The target was an ABM domain-containing protein from Actinomycetes.

Target sequence: MFSLIVIFKVKKGKKSAFLHAISPIVELTKSEPGNLQYQLNIDESNEENFFLFECYKDRAAYEAHTKKTYVSSFRADLDLLLLEPPIVMRGSVIDK

Starting minibinder sequence: MDERAREYQEIIDKIERRLDRDIAEAAKTSAEEEADLRFLKRRTMEGLRKDLREYEEEERRRSGQ

Structure prediction before any mutation:
Amino acid sequence: MFSLIVIFKVKKGKKSAFLHAISPIVELTKSEPGNLQYQLNIDESNEENFFLFECYKDRAAYEAHTKKTYVSSFRADLDLLLLEPPIVMRGSVIDK
Amino acid sequence: MDERAREYQEIIDKIERRLDRDIAEAAKTSAEEEADLRFLKRRTMEGLRKDLREYEEEERRRSGQ
């Protein structure tokens, strides 16, 4: 499995716009055969920040996701909505 | 239209123009990609336009009581 945490720091006043822009991405991503999890969460300590937990069956499935046109299209709008580029941690699951 | 509404309309316009460019490009090569982008456009624009409509209605209530 290949997992990600993505942190979105949303500009003041752009929270609702961000949520409307990402909501259909959540639907489309959950339909990808290699996606196992795609969960958007609010930071309860700072409600203008959000974090996304993603899990894919392997790195190839994640790479296929990054090549979807709706992903690149959504990413192009983030500079309108975010204070800075998304903060990303990504990697393979350490199984036992 | 006040400053917040104008800024929000500008976001709507920029996102729609970019989505329309991406849709036109996808239409040349992949019906599946075009359909995905049209779904993204419809849902995103519905939400953004609803937000602006609701904001403008609330501002009318505050100022036009």
């Amino acid at each position: 499995m290949f997992s990600l945490i993505v942190i979105f720091k949303v500009k003041k006043g752009k929270k609702s716009a961000f949520l409307h822009a990402i909501s259909p991405i959540v639907e489309l991503t959950k339909s990808e055969p290699g996606n196992l999890q795609y969960q958007l969460n609010i930071d309860e300590s700072n409600e203008e920040n959000f974090f996304l937990f993603e899990c894919y069956k392997d790195r190839a499935a994640y790479e296929a996701h990054t090549k979807k046109t709706y992903v690149s299209s959504f990413r192009a709008d983030l500079d309108l909505l975010l204070l800075e580029p998304p903060i990303v941690m990504r990697g393979s699951v350490i199984d036992k | 239209m006040d400053e917040r509404a104008r800024e929000y309309q500008e976001i709507i316009d920029k996102i729609e123009r970019r989505l329309d460019r991406d849709i036109a490009e996808a239409a040349k090569t992949s019906a599946e990609e075009e359909a995905d982008l049209r779904f993204l456009k419809r849902r995103t624009m519905e939400g953004l336009r609803k937000d602006l409509r609701e904001y403008e209605e609330e501002e009318r209530r505050r100022s036009g009581q």

Nothing was measured in the laboratory; all structures and effects were computed predictions.

The first variant changed F to W at binder position 39, where the phenylalanine of helix 2 lay against target P24, E27 and L28. It was expected to bind far more weakly than the starting design, which remained the baseline. No reliable binding arrangement emerged, but the larger indole may have fitted this patch poorly.

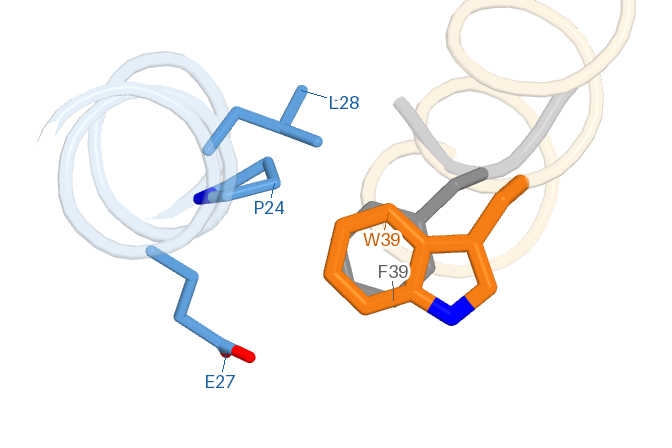
F to W at position 39 on the baseline pose, with the old side chain gray, the new one orange, and target P24, E27 and L28 blue. Throughout, dashed lines are the polar contacts of just the one model drawn; only those that persist from model to model count as bonds in the text.

The next mutation, L to F at position 40, replaced a helix 2 leucine resting on target P24, I25 and Y70. Its predicted effect on binding was unfavorable. The new contacts were uncertain; a rigid ring perhaps followed this hydrophobic surface less well than leucine.

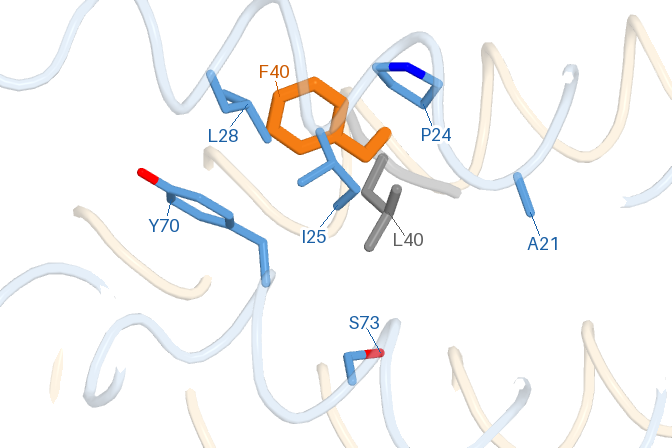
L to F at position 40 on the baseline pose, near target P24, I25 and Y70.

In helix 2, T to V at position 44 was paired with D to E at position 51. The threonine had touched target A21, and the aspartate had hydrogen-bonded to target S16 and H20. In prediction, the pair looked like a large step backward. The complex was poorly defined, and either the missing hydroxyl or the longer acid could have been responsible.

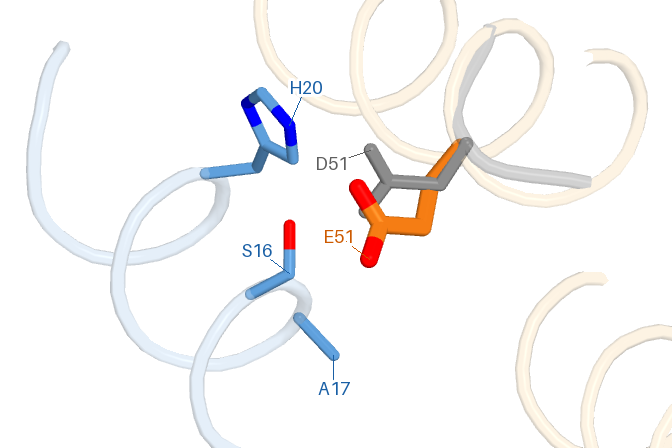
D to E at position 51 on the baseline pose, near target S16, A17 and H20.

In helix 1, K to F at position 14 replaced a binder lysine lying against target L80. This variant was expected to bind much more weakly than the baseline. It could not be placed reliably, and the original contact offered no explanation, since phenylalanine ordinarily suits a neighboring leucine.

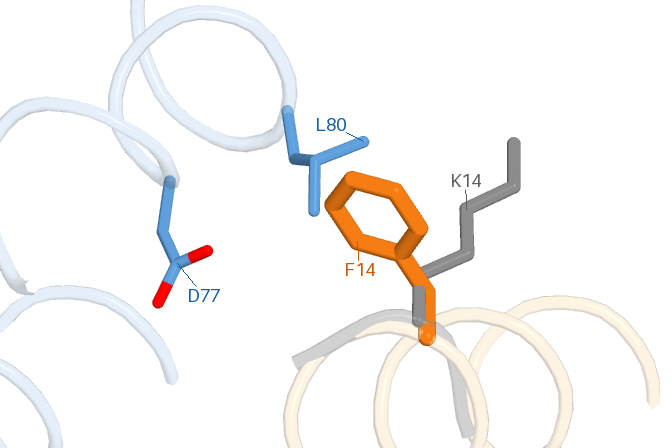
K to F at position 14 on the baseline pose, near target D77 and L80.

Another variant combined R to S at position 18 with L to I at position 48. The helix 1 arginine had formed a salt bridge with target D77, while the helix 2 leucine had touched target A17. The computed effect was unfavorable. No dependable contacts emerged; the lost charge, the altered branching or both may have mattered.

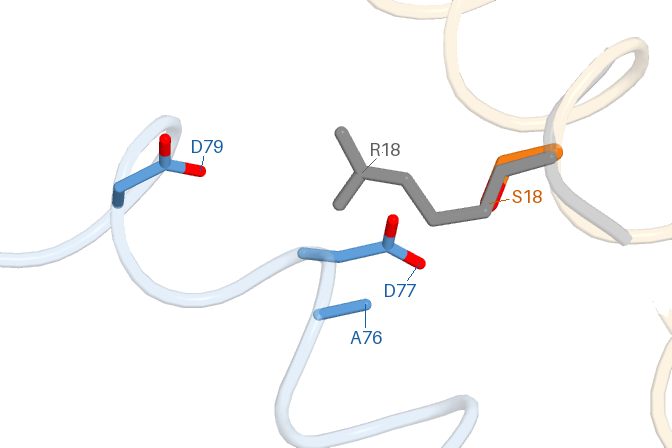
R to S at position 18 on the baseline pose, near target A76, D77 and D79.

The arginine that paired with target D77 was then mutated alone, R to Y at position 18. Modelled binding fell far behind the baseline. The ring's placement was uncertain, but a neutral tyrosine could not supply the salt bridge, which probably contributed.

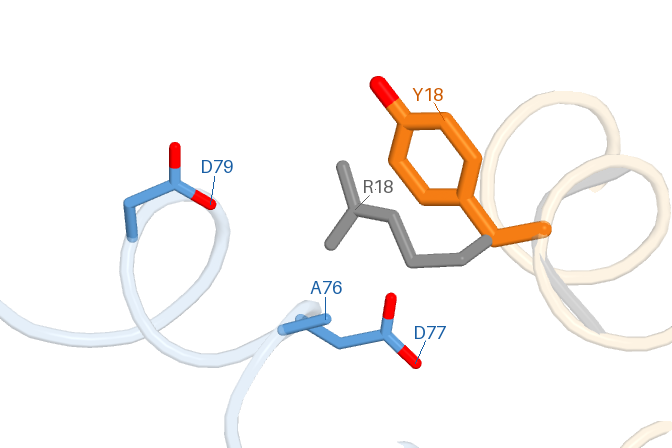
R to Y at position 18 on the baseline pose, near target A76, D77 and D79.

Mutating D to S at position 51 shortened the side chain that hydrogen-bonded to target S16 and H20. Weaker binding than the baseline was expected. The geometry remained doubtful, although serine plausibly lacked the reach to engage both partners.

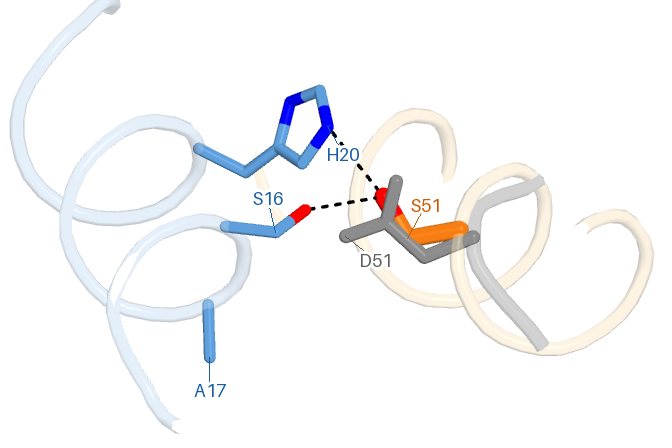
D to S at position 51, near target S16, A17 and H20.

Next, R to V at position 18 and L to Q at position 48 altered the partners of target D77 and A17, respectively. The predicted effect was strongly unfavorable. No trustworthy complex resulted, and the cost of losing a charge pair could not be separated from that of making a nonpolar contact polar.

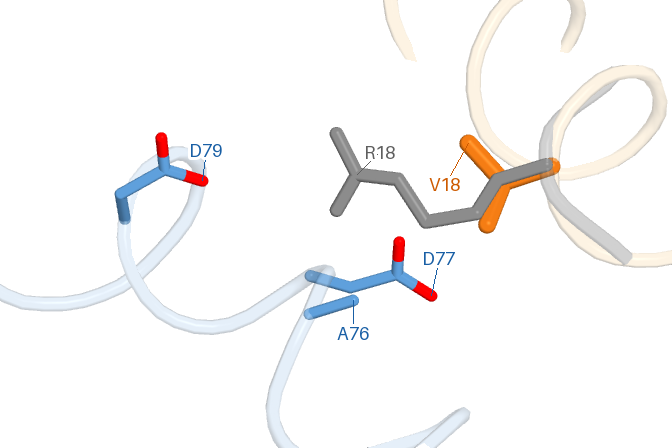
R to V at position 18 on the baseline pose, near target A76, D77 and D79.

Two neighbors changed together, F to L at position 39 and L to Q at position 40. Between them they had covered target P24, I25, E27, L28 and Y70. The prediction suggested a major setback. New contacts could not be assigned, but reduced hydrophobic coverage was a likely cause.

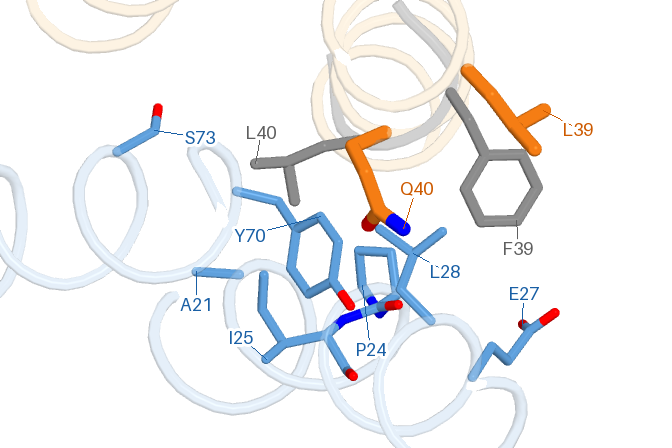
F to L at position 39 and L to Q at position 40 on the baseline pose, near target P24, I25, L28 and Y70.

Mutating R to F at position 18 put a nonpolar ring in place of the arginine paired with target D77. Much weaker binding was expected than for the baseline. The arrangement was again unresolved; as with tyrosine, aromatic bulk apparently could not replace a positive charge beside the acid.

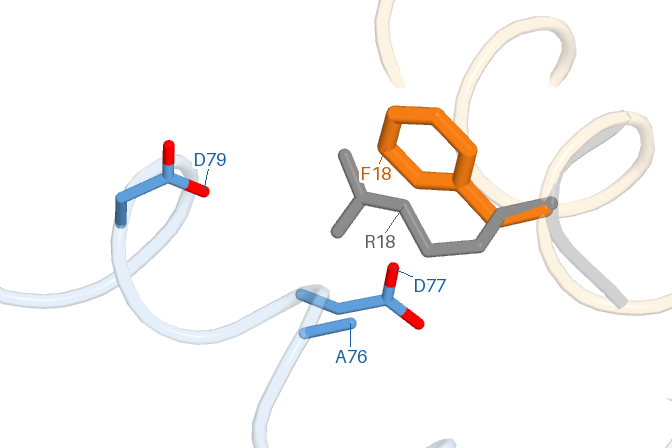
R to F at position 18 on the baseline pose, near target A76, D77 and D79.

The following variant carried D to W at both positions 36 and 51 in helix 2. The former aspartate had rested on target Y70, and the latter had hydrogen-bonded to target S16 and H20. The computed effect was highly unfavorable. The binder found no convincing position, perhaps through crowding at either site or the loss of hydrogen bonds.

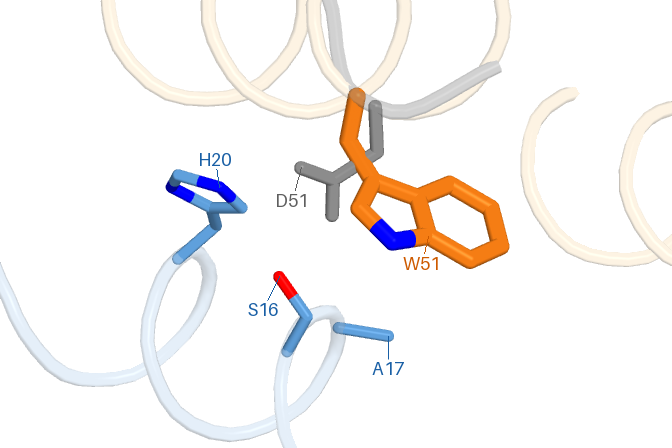
D to W at position 51 on the baseline pose, near target S16, A17 and H20.

In helix 1, E to A at position 7 accompanied D to E at position 22. The glutamate had only grazed target K14, whereas the aspartate had hydrogen-bonded to target S73. As modelled, this looked like a long step backward. The resulting contacts were unreliable; the longer acid may have overshot its partner, or removing the glutamate may have cost attraction to the target lysine.

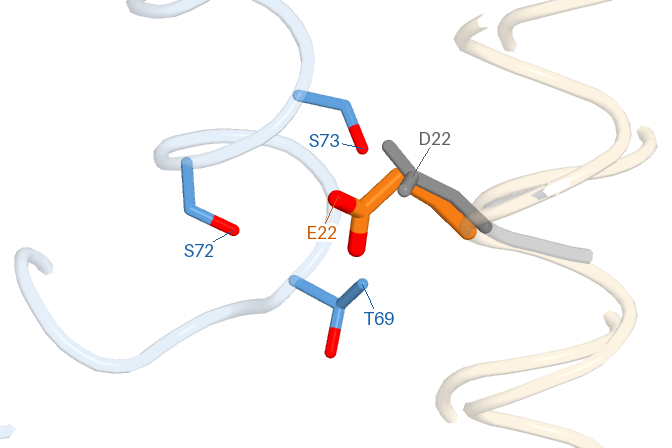
D to E at position 22, near target T69, S72 and S73.

With K to W at position 14, an indole replaced the binder lysine beside target L80. This variant was expected to bind far less tightly than the baseline, and its placement was unclear. Since phenylalanine had behaved similarly, the site may have favored a slender or positively charged side chain, though the leucine contact alone did not explain this.

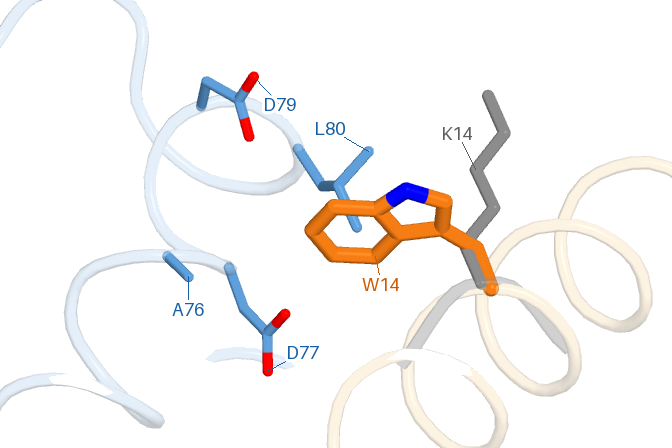
K to W at position 14 on the baseline pose, near target A76, D77, D79 and L80.

The mutation R to D at position 18 reversed the charge of the residue bridging to target D77. Its predicted effect was unfavorable. No well-defined complex formed, and repulsion between the acids was plausible. Charge alone did not explain why the penalty was smaller than with the aromatic replacements.

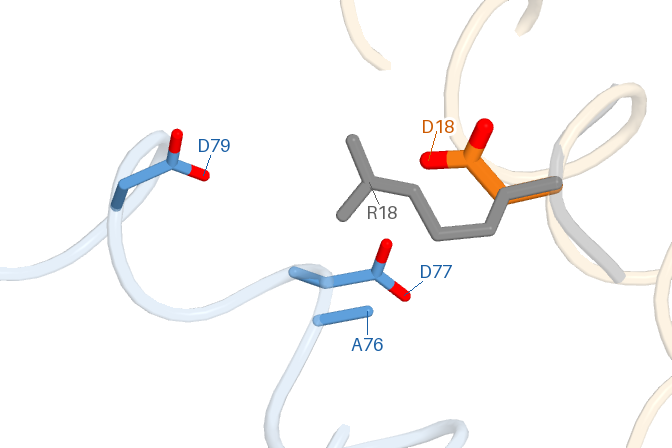
R to D at position 18 on the baseline pose, near target A76, D77 and D79.

The mutation D to N at position 36 exchanged the acid resting on target Y70 for an amide of similar size. In prediction it looked like a large improvement, and it became the new baseline. The asparagine kept the contact with Y70 and also lay against target L28. A neutral group was probably easier to shield from water beside these largely nonpolar residues than a carboxylate.

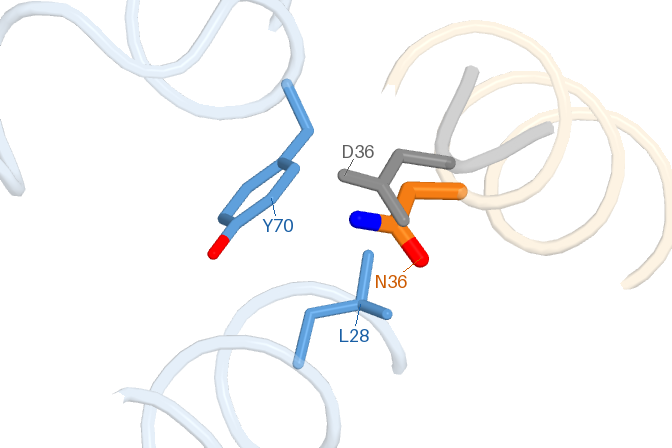
D to N at position 36, near target L28 and Y70.

On this baseline, R to Y at position 4 was combined with A to G at position 5, neither helix 1 residue having touched the target consistently. The variant was expected to bind more tightly, and both mutations joined N36 in the baseline. The tyrosine hydrogen-bonded to the backbone of target G13, in a loop, while the glycine made no lasting contact. The added bond may have secured the edge of the interface, although neither mutation was tested alone.

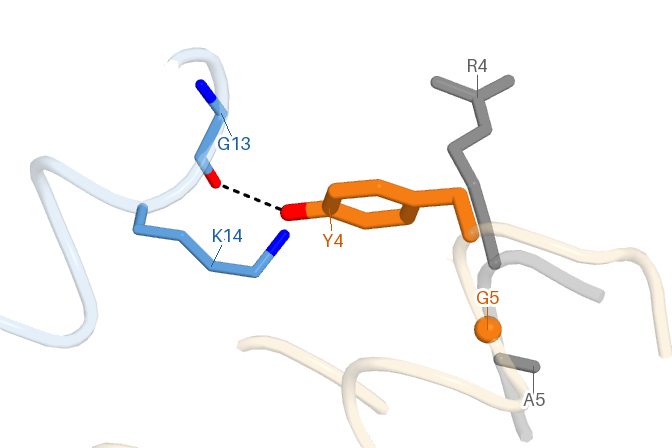
R to Y at position 4 and A to G at position 5, with target G13 and K14.

In helix 2, E to L at position 33 was paired with L to Q at position 48. The glutamate had touched target T69 and hydrogen-bonded to its backbone, and the leucine had rested on target A17 and H20. The computed effect was strongly unfavorable, leaving the baseline unchanged. New contacts were indeterminate; the leucine side chain could not form that hydrogen bond, and glutamine may have been too polar beside the alanine.

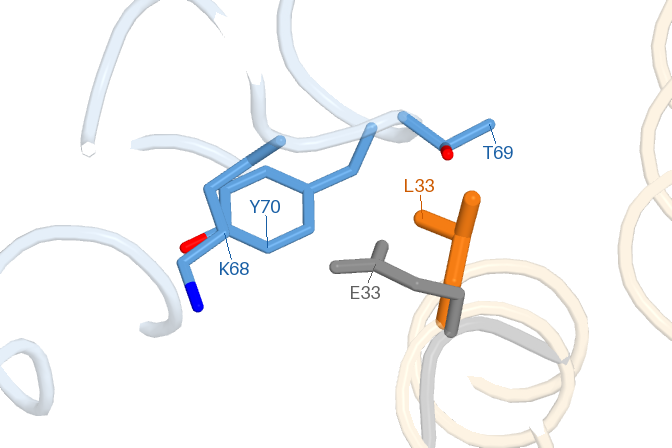
E to L at position 33 on the baseline pose, near target K68, T69 and Y70.

Mutating N to Y at position 36 enlarged the side chain lying against target L28 and Y70. The prediction indicated a large step backward from the baseline. Tyrosine retained both contacts, but binder E33 no longer rested on target T69. The bulkier ring may therefore have displaced the neighboring turn of the helix.

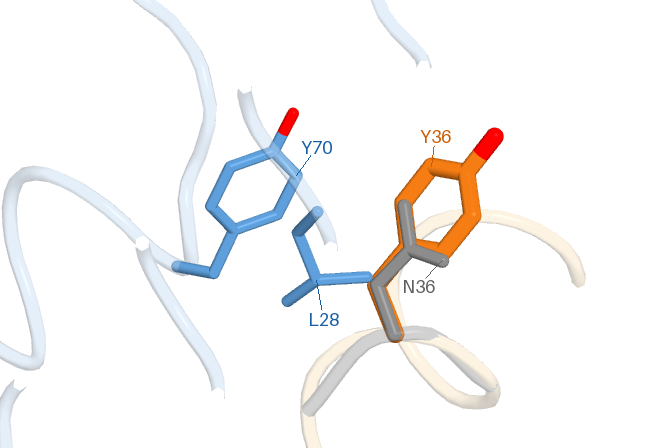
N to Y at position 36, near target L28 and Y70.

The best design overall carried R to Y at position 4, A to G at position 5 and D to N at position 36. It was predicted to bind far better than the starting design, with a confidently modelled interface.

Final sequence: MDEYGREYQEIIDKIERRLDRDIAEAAKTSAEEEANLRFLKRRTMEGLRKDLREYEEEERRRSGQ

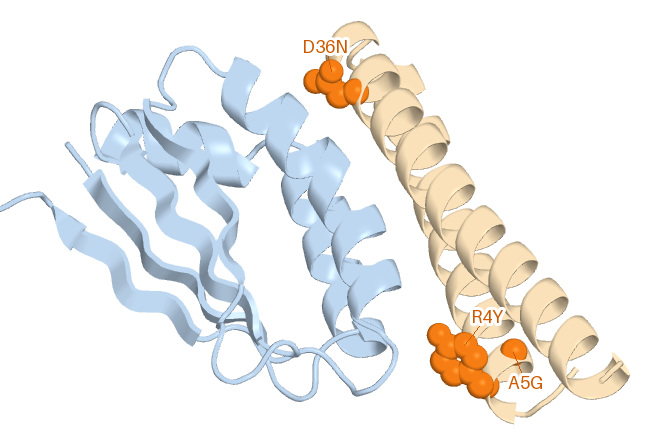
The final complex, with the target pale blue, the binder pale orange, and side chains differing from the start as orange spheres.

Taken together, the predictions favored a hydrophobic center on helix 2, with binder F39 and L40 covering target P24, I25, L28 and Y70, and a compact, neutral amide at position 36. Around this center they favored specific polar partners: arginine at position 18 for target D77 and aspartate at position 51 for target S16 and H20. Lysine was preferred to aromatic residues at position 14. Support for the hydrogen-bonding binder residues Y4, D22, E33 and T44, and for the nonpolar L48, was less direct, because these positions changed only in pairs. The predictions argued against aromatic rings at positions 14, 18, 36 and 40, a larger ring at position 39, a negative charge at position 36, and giving up the positive charge at position 18 or the aspartate at position 51.